Engineer: The target is a DnaD domain-containing protein from Bacillaceae: MAVYRNVQVNFWQDDFVLDLTPEERYFYIYLLTCSKTTQCGIYPLPKRLAEMETGYNRETVEKLLQRFIDYGKILYDAETKELYIQNWVRYNPVTNTNIEKCVLRELKTVKSKKFLHMFLQKCLEEGLSIPLLLEHFGMPVEESQAVPQDDAESCETDGEIDLGGNVFTFYEQNFDSLSPHTMEELNAWMDDLSDELVLKALQIAYENNKRTLAYPALTGSKTPP

The starting minibinder is: HHHHHSESEERRRLRMILMALIAYLAMKIASMMQNGSGSPAELQRLQKILIRLIARLEEMDRQ

Backbone model:
């Protein structure tokens, strides 16, 4: 139960907003501030409620919802009547334990499993610390145990592996053989940043690949051949 | 698709790694800005690299 929702002043300067019609700007602000909004950005929005609150008829509400879906700003689950505001967590981040507890309570009421999964993935992509959510919804909180519990035999071969070789060795051991193209990309990233940062990125990608292998591409628009 | 299995898989893997690198670097930059740690020059250097990595990701997605 929120008394108010803040909209950033720079909303009006956003290139996306500047290309919207006045009707679309009104509807977009409505979605960001309506009575059903939540801390997590997933909320029930029966179309009848949107009609009553905006003053538009059903046809106009449906048209506007579809436009913002097509623009890639929201998703709507017709079976659960829930709205998902894409990128909401970027502007309304989970920054502390109290906010995370609030979000946990809200997510327990979300009926769309697709939106729940997308929210958790977005939090991880944004680098937010969400141990309570991961523990409850099935992601391992113990990912923070970065100490490999692997066999000690790998440790015994550490003497043959230099730091530059650690990136290439980790890639070959956990992904695939190195192509000249992949080697060039990894080298370029190591040159820009460091071997350590690239190795960390490989470790994160490997763990995410094992868990999100079936994660569908939400931006599924591909250039047709 | 079928003729590009190895190239497609390689691109997908590199894309995943690049996304992880971008996310990790963005978190590092945000922490530096919030805590005031690091020099302004180091912050600017990392921000330029982040922009390049994002551009690289967009280039991969166009192929």
């Amino acid at each position: 139960m929120a008394v108010y929702r803040n909209v950033q002043v720079n909303f009006w300067q956003d290139d996306f907003v500047l290309d919207l019609t006045p009707e679309e700007r009104y509807f977009y602000i409505y979605l960001l501030t309506c009575s059903k909004t939540t801390q997590c950005g997933i909320y029930p929005l029966p179309k009848r409620l949107a009609e009553m609150e905006t003053g538009y008829n059903r046809e106009t509400v449906e048209k506007l919802l579809q436009r913002f879906i097509d623009y890639g700003k929201i998703l709507y689950d017709a079976e659960t009547k829930e709205l998902y505001i894409q990128n909401w967590v970027r502007y309304n981040p989970v920054t502390n334990t109290n906010i995370e507890k609030c979000v946990l309570r809200e997510l327990k009421t979300v009926k769309s499993k697709k939106f729940l999964h997308m929210f958790l993935q977005k939090c991880l992509e944004e680098g937010l610390s969400i141990p309570l959510l991961l523990e409850h919804f099935g992601m391992p909180v113990e990912e923070s145990q970065a100490v490999p519990q692997d066999d000690a035999e790998s440790c015994e071969t550490d003497g043959e592996i230099d730091l530059g070789g650690n990136v290439f060795t980790f890639y070959e051991q956990n992904f695939d053989s190195l192509s000249p193209h992949t080697m060039e990309e990894l080298n370029a990233w190591m040159d820009d940043l460091s071997d350590e940062l690239v190795l960390k990125a490989l470790q994160i990608a490997y763990e995410n690949n094992k868990r999100t292998l079936a994660y569908p591409a939400l931006t599924g628009s591909k250039t047709p051949p | 698709h079928h003729h590009h299995h190895s190239e497609s898989e390689e691109r997908r893997r590199l894309r995943m790694i690049l996304m992880a690198l971008i996310a990790y670097l963005a978190m590092k930059i945000a922490s530096m800005m919030q805590n005031g740690s690091g020099s302004p020059a180091e912050l600017q250097r990392l921000q330029k690299i982040l922009i390049r990595l994002i551009a690289r990701l967009e280039e991969m997605d166009r192929q």

Analyst: Every structure and outcome here is computed by structure prediction, with nothing measured in a lab.

Engineer: What does R56K, in the binder's second helix, do?

Analyst: Predicted binding is about the same. Lysine keeps the salt bridge that arginine makes with target E185, although the pose shifts, so either positive side chain seems to serve. The starting design remains the baseline.

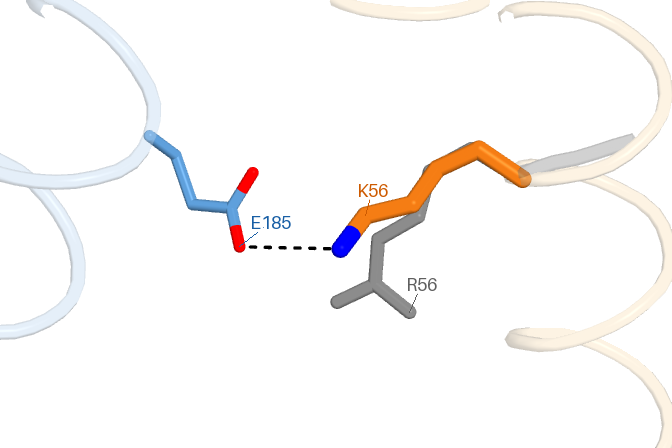
R56K beside target E185, with the old side chain gray, the new one orange and target residues blue. Each close-up shows one of several predicted models, with close polar atoms joined by dashes; the discussion ignores those that don't recur across predictions.

Engineer: And E10V with L25A, both in the first helix?

Analyst: Computed binding goes down sharply, and no reliable pose emerges. In the baseline, binder E10 hydrogen-bonds to target S179 and T182, while L25 rests against target L193. Valine's side chain cannot form those bonds and alanine has less reach, so either loss could be responsible.

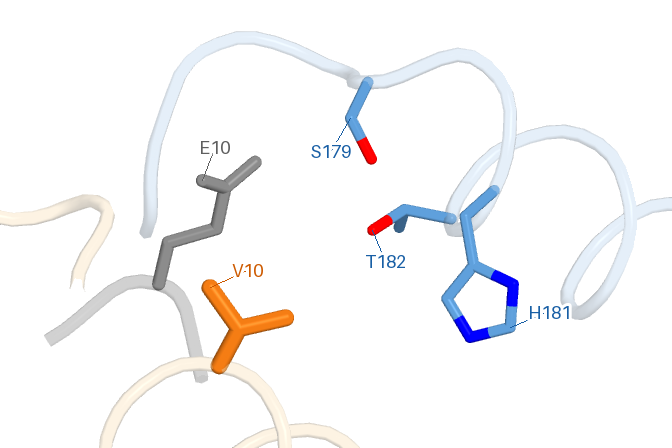
E10V with target S179, H181 and T182.

Engineer: How about M16W, L21M, I49M and R56H together?

Analyst: That candidate ranks far lower, with its placement uncertain. The original residues all touch the target: M16 at N209, L21 at W189, L193 and A201, I49 at D192 and L193, and R56 at E185. Tryptophan adds bulk, the methionines add flexibility, and mostly uncharged histidine probably weakens the salt bridge. Their effects can't be separated.

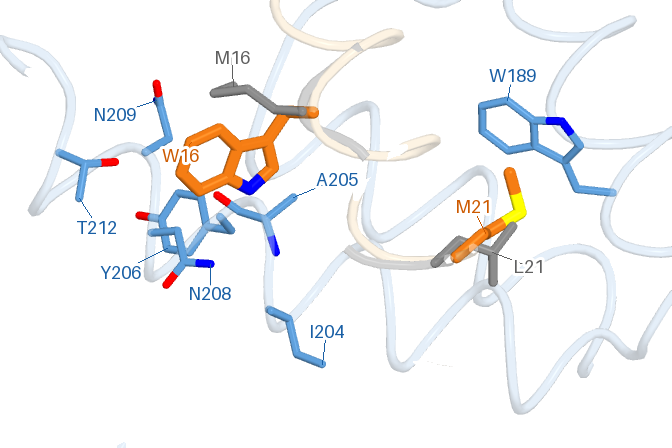
L21M and M16W with target residues including W189, I204, A205 and N209.

Engineer: What happens with L14E, I17L, L21F and L46D?

Analyst: They are predicted to destabilize the complex severely, leaving no dependable pose. Binder L14 lies against target T182 and E185, where a glutamate could be repelled. I17L and L21F reshape the hydrophobic surface meeting target W189, and L46D puts a charge where leucine grazes target L193. Any of these might contribute.

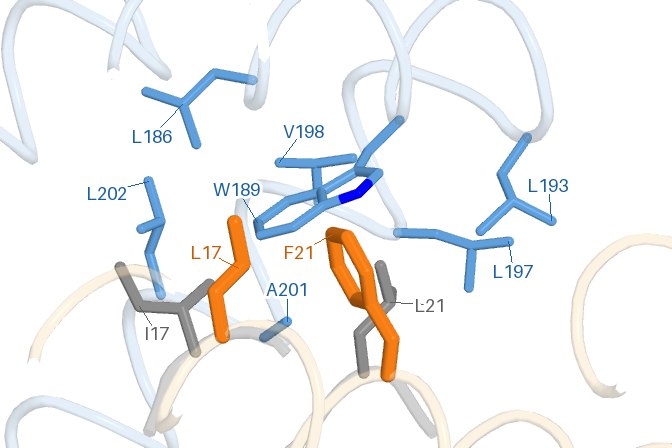
L21F and I17L with target residues including W189, L193, A201 and L202.

Engineer: Suppose we take E10R with R45K?

Analyst: Predicted binding is much weaker, and the binder has no convincing position. Arginine reverses the charge at position 10, where glutamate bonds to target S179 and T182. Lysine may not reproduce R45's hydrogen bond to the backbone of target D192. Both candidates that replace E10 fare badly, which suggests it matters, though neither isolates it.

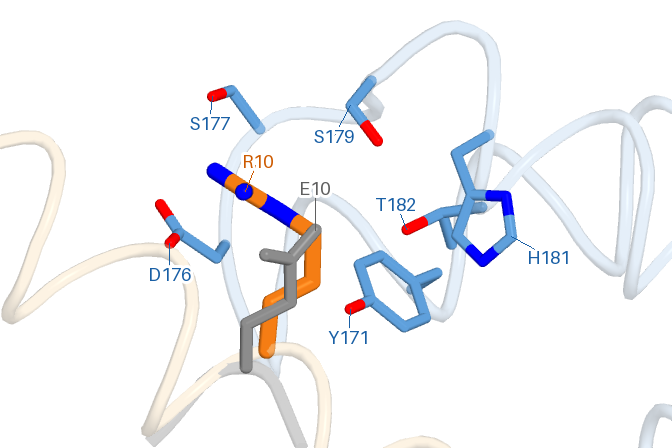
E10R with target residues including D176, S179 and T182.

Engineer: What about I17R alone?

Analyst: It is predicted to be severely damaging, with no trustworthy pose. Binder I17 nestles against target Y171, W189 and L202. Burying a long, charged side chain among those aromatic and aliphatic groups is probably too costly.

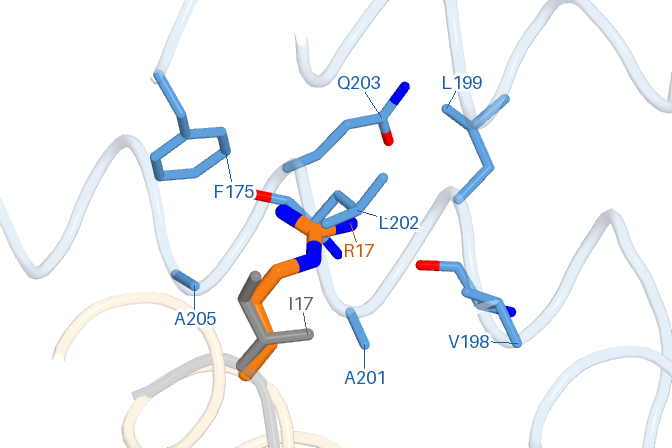
I17R with target residues including F175, A201, L202 and A205.

Engineer: And L14N paired with L18I?

Analyst: The pair ranks far lower, and its pose is unresolved. Asparagine removes the nonpolar surface that L14 offers target T182 and E185. Isoleucine branches closer to the backbone than L18 and may fit target W189 less well. Both also favor helices less than leucine does.

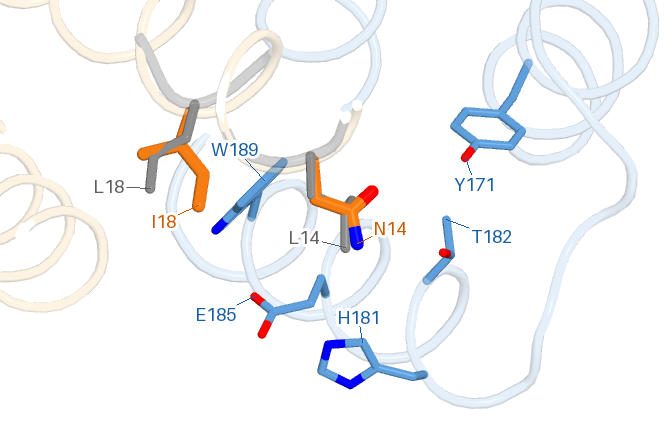
L14N and L18I with target residues including T182, E185 and W189.

Engineer: How does L18F fare?

Analyst: Computed binding goes down. Phenylalanine still meets target W189, but the binder adopts a different pose. The ring may be awkward to accommodate, though the retained contact doesn't explain the drop. The baseline is still the starting design.

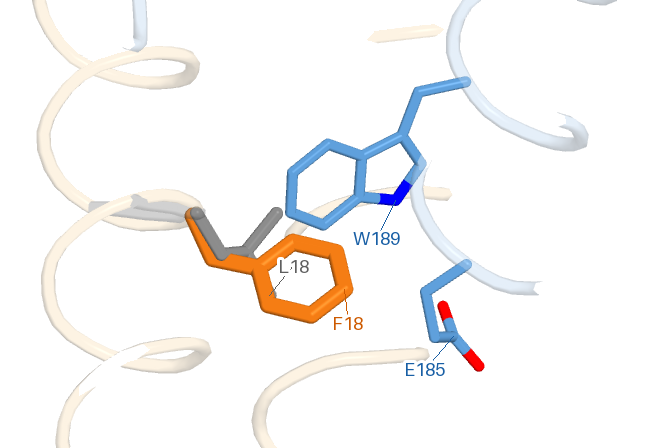
L18F with target E185 and W189.

Engineer: What comes of L21V with L53Y?

Analyst: Predicted binding is stronger. Binder L21 touches target W189, L193 and A201, whereas the smaller valine keeps only A201. From the second helix, L53 only brushes W189 and L193, but tyrosine settles against W189 and D192 and hydrogen-bonds to D192. The pose shifts, and valine may be making room for the ring, although neither replacement is assessed alone. Both enter the baseline.

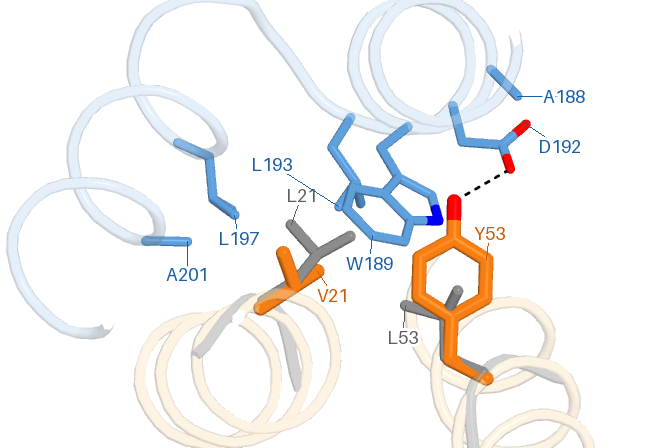
L21V and L53Y with target residues including W189, D192, L193 and A201.

Engineer: And Y24L, in the first helix?

Analyst: That is predicted to be advantageous. Tyrosine contacts target L197 and K200 in the current baseline. Leucine keeps those and adds A201 and I204 as the pose shifts. A compact aliphatic side chain seems to fit this largely nonpolar helix face better. Y24L is carried forward.

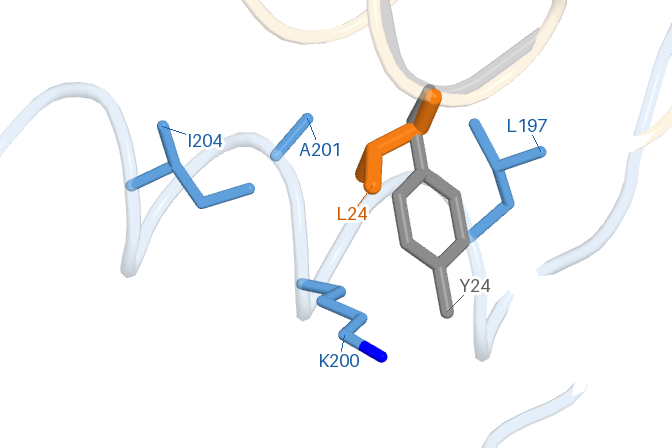
Y24L with target L197, K200, A201 and I204.

Engineer: Does K48R, in the second helix, change anything?

Analyst: It ranks about level with the baseline. The pose moves, but neither side chain holds a lasting contact with the target, and the charge is conserved. It isn't adopted here.

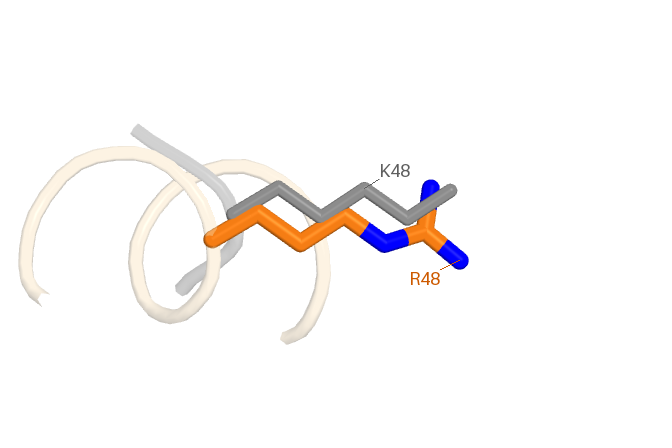
K48R, with no target residue near enough to draw.

Engineer: What about E58D, further along that helix?

Analyst: It is predicted to be tolerated, with no gain. Neither acid engages the target consistently, so shortening the side chain seems to matter little, despite a shift in pose. The baseline stands.

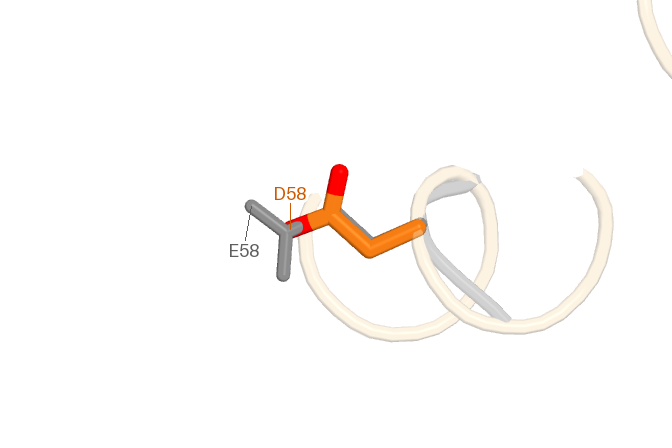
E58D, with no target residue in range.

Engineer: And S6Y, A26K, K48R and E58D combined?

Analyst: Together they are predicted to stabilize the complex. The pose shifts, and the binder's second helix engages another patch of the target. R48 makes a backbone hydrogen bond with target Q121, and D58 lies against target H117 and hydrogen-bonds to it. Unchanged binder residues join in: Q44 bonds to the backbone of target L124, and I51 packs against L120 and Q121.

Position 6 has no stable contact before or after, while position 26 goes from grazing target L124 to grazing G138 and P140. The added patch may explain the gain, but K48R and E58D are each neutral alone, and no single replacement can be credited. All four join the baseline.

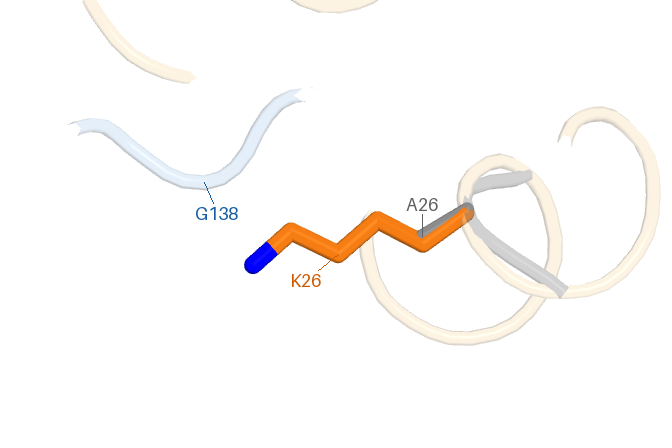
A26K near target G138.

Engineer: What does M33V do, late in the first helix?

Analyst: Computed binding hardly changes. Neither residue keeps hold of the target. Elsewhere, binder I22 picks up target P140 and binder R13 loses its packing against Y171, with no evident net effect. The baseline keeps methionine.

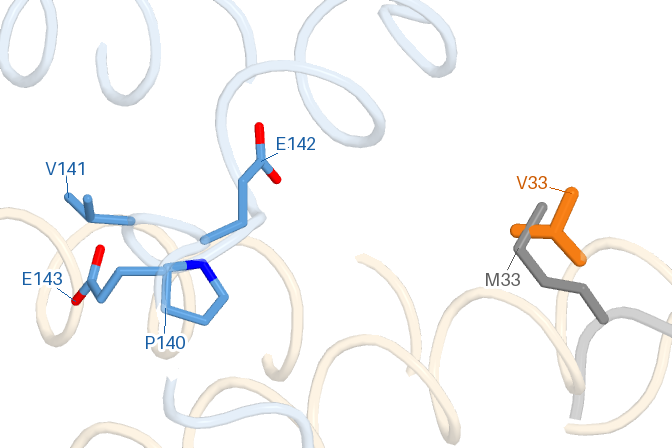
M33V with target P140, V141, E142 and E143.

Engineer: How about I51V?

Analyst: Predicted binding stays roughly level. Isoleucine sits against target L120, Q121 and L124, whereas valine meets target D19, L20 and Y71 in a shifted pose. Binder Q44 loses its bond to L124, and binder A55 leaves H117. Such a small replacement switching partners at no clear cost suggests that this side of the interface is loosely defined. I51 stays.

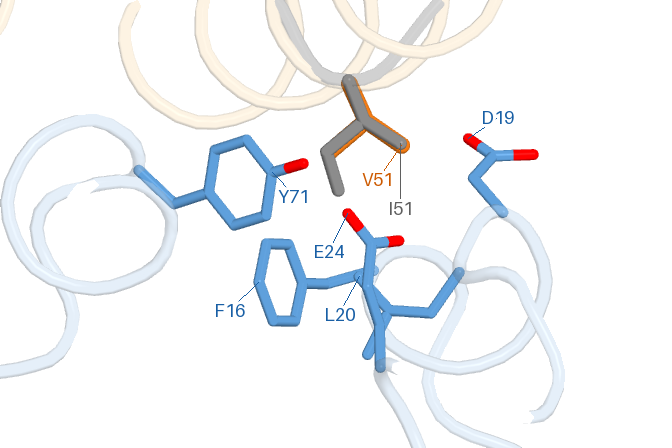
I51V with target residues including D19, L20 and Y71.

Engineer: And L25F, K26Q, R45L and Q47E?

Analyst: The candidate ranks far lower, with no credible pose. Phenylalanine may crowd target L193, and leucine's side chain cannot make R45's bond to the D192 backbone. Binder K26 only skims target G138 and P140, and Q47 skims M139. L25 and R45 are the likelier causes, but each is only ever replaced alongside other residues.

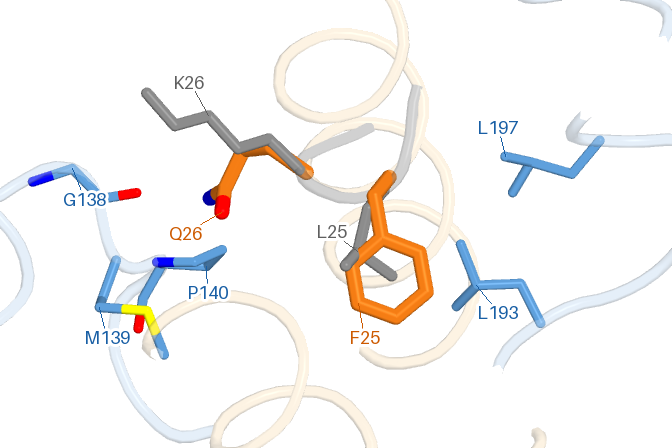
K26Q and L25F with target G138, M139, P140, L193 and L197.

Engineer: Which design comes out best overall?

Analyst: The one carrying S6Y, L21V, Y24L, A26K, K48R, L53Y and E58D. It ranks far higher than the start, with a confidently predicted interface: HHHHHYESEERRRLRMILMAVIALLKMKIASMMQNGSGSPAELQRLQRILIRYIARLDEMDRQ

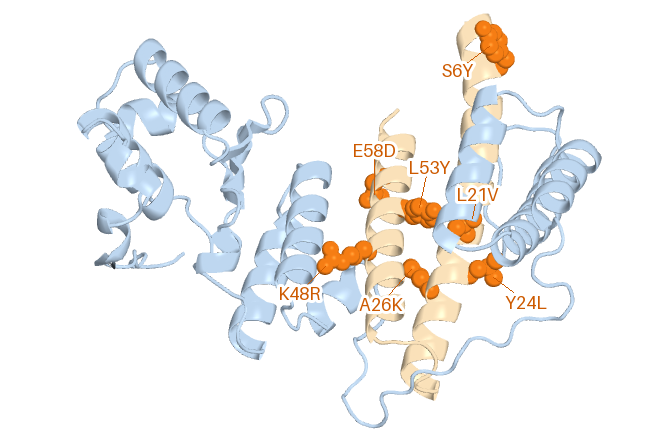
The whole final complex, with the target pale blue, the binder pale orange and side chains that differ from the start as orange spheres.

Engineer: So what does this target want from a binder?

Analyst: The predictions favor an aliphatic face on the first helix. I17 meets target Y171, W189 and L202, leucine is preferred to phenylalanine at 18 beside W189, and leucine beats tyrosine at 24 against L197, K200, A201 and I204. L14 and L25 extend that face. A small V21 paired with Y53, which reaches W189 and D192, is also favored.

Around this core, the best model keeps E10 bonded to target S179 and T182, R45 bonded to the D192 backbone, and salt bridges from binder R13, R52 and R56 to target D176, D192 and E185, respectively. Lysine also serves at 56. The second helix's contacts with target H117, L120, Q121 and L124 may help, but are less certain.

The predictions argue most clearly against arginine at 17 and phenylalanine at 18. They also discourage replacing E10, L14, L25 or R45, though that evidence comes only from combined replacements.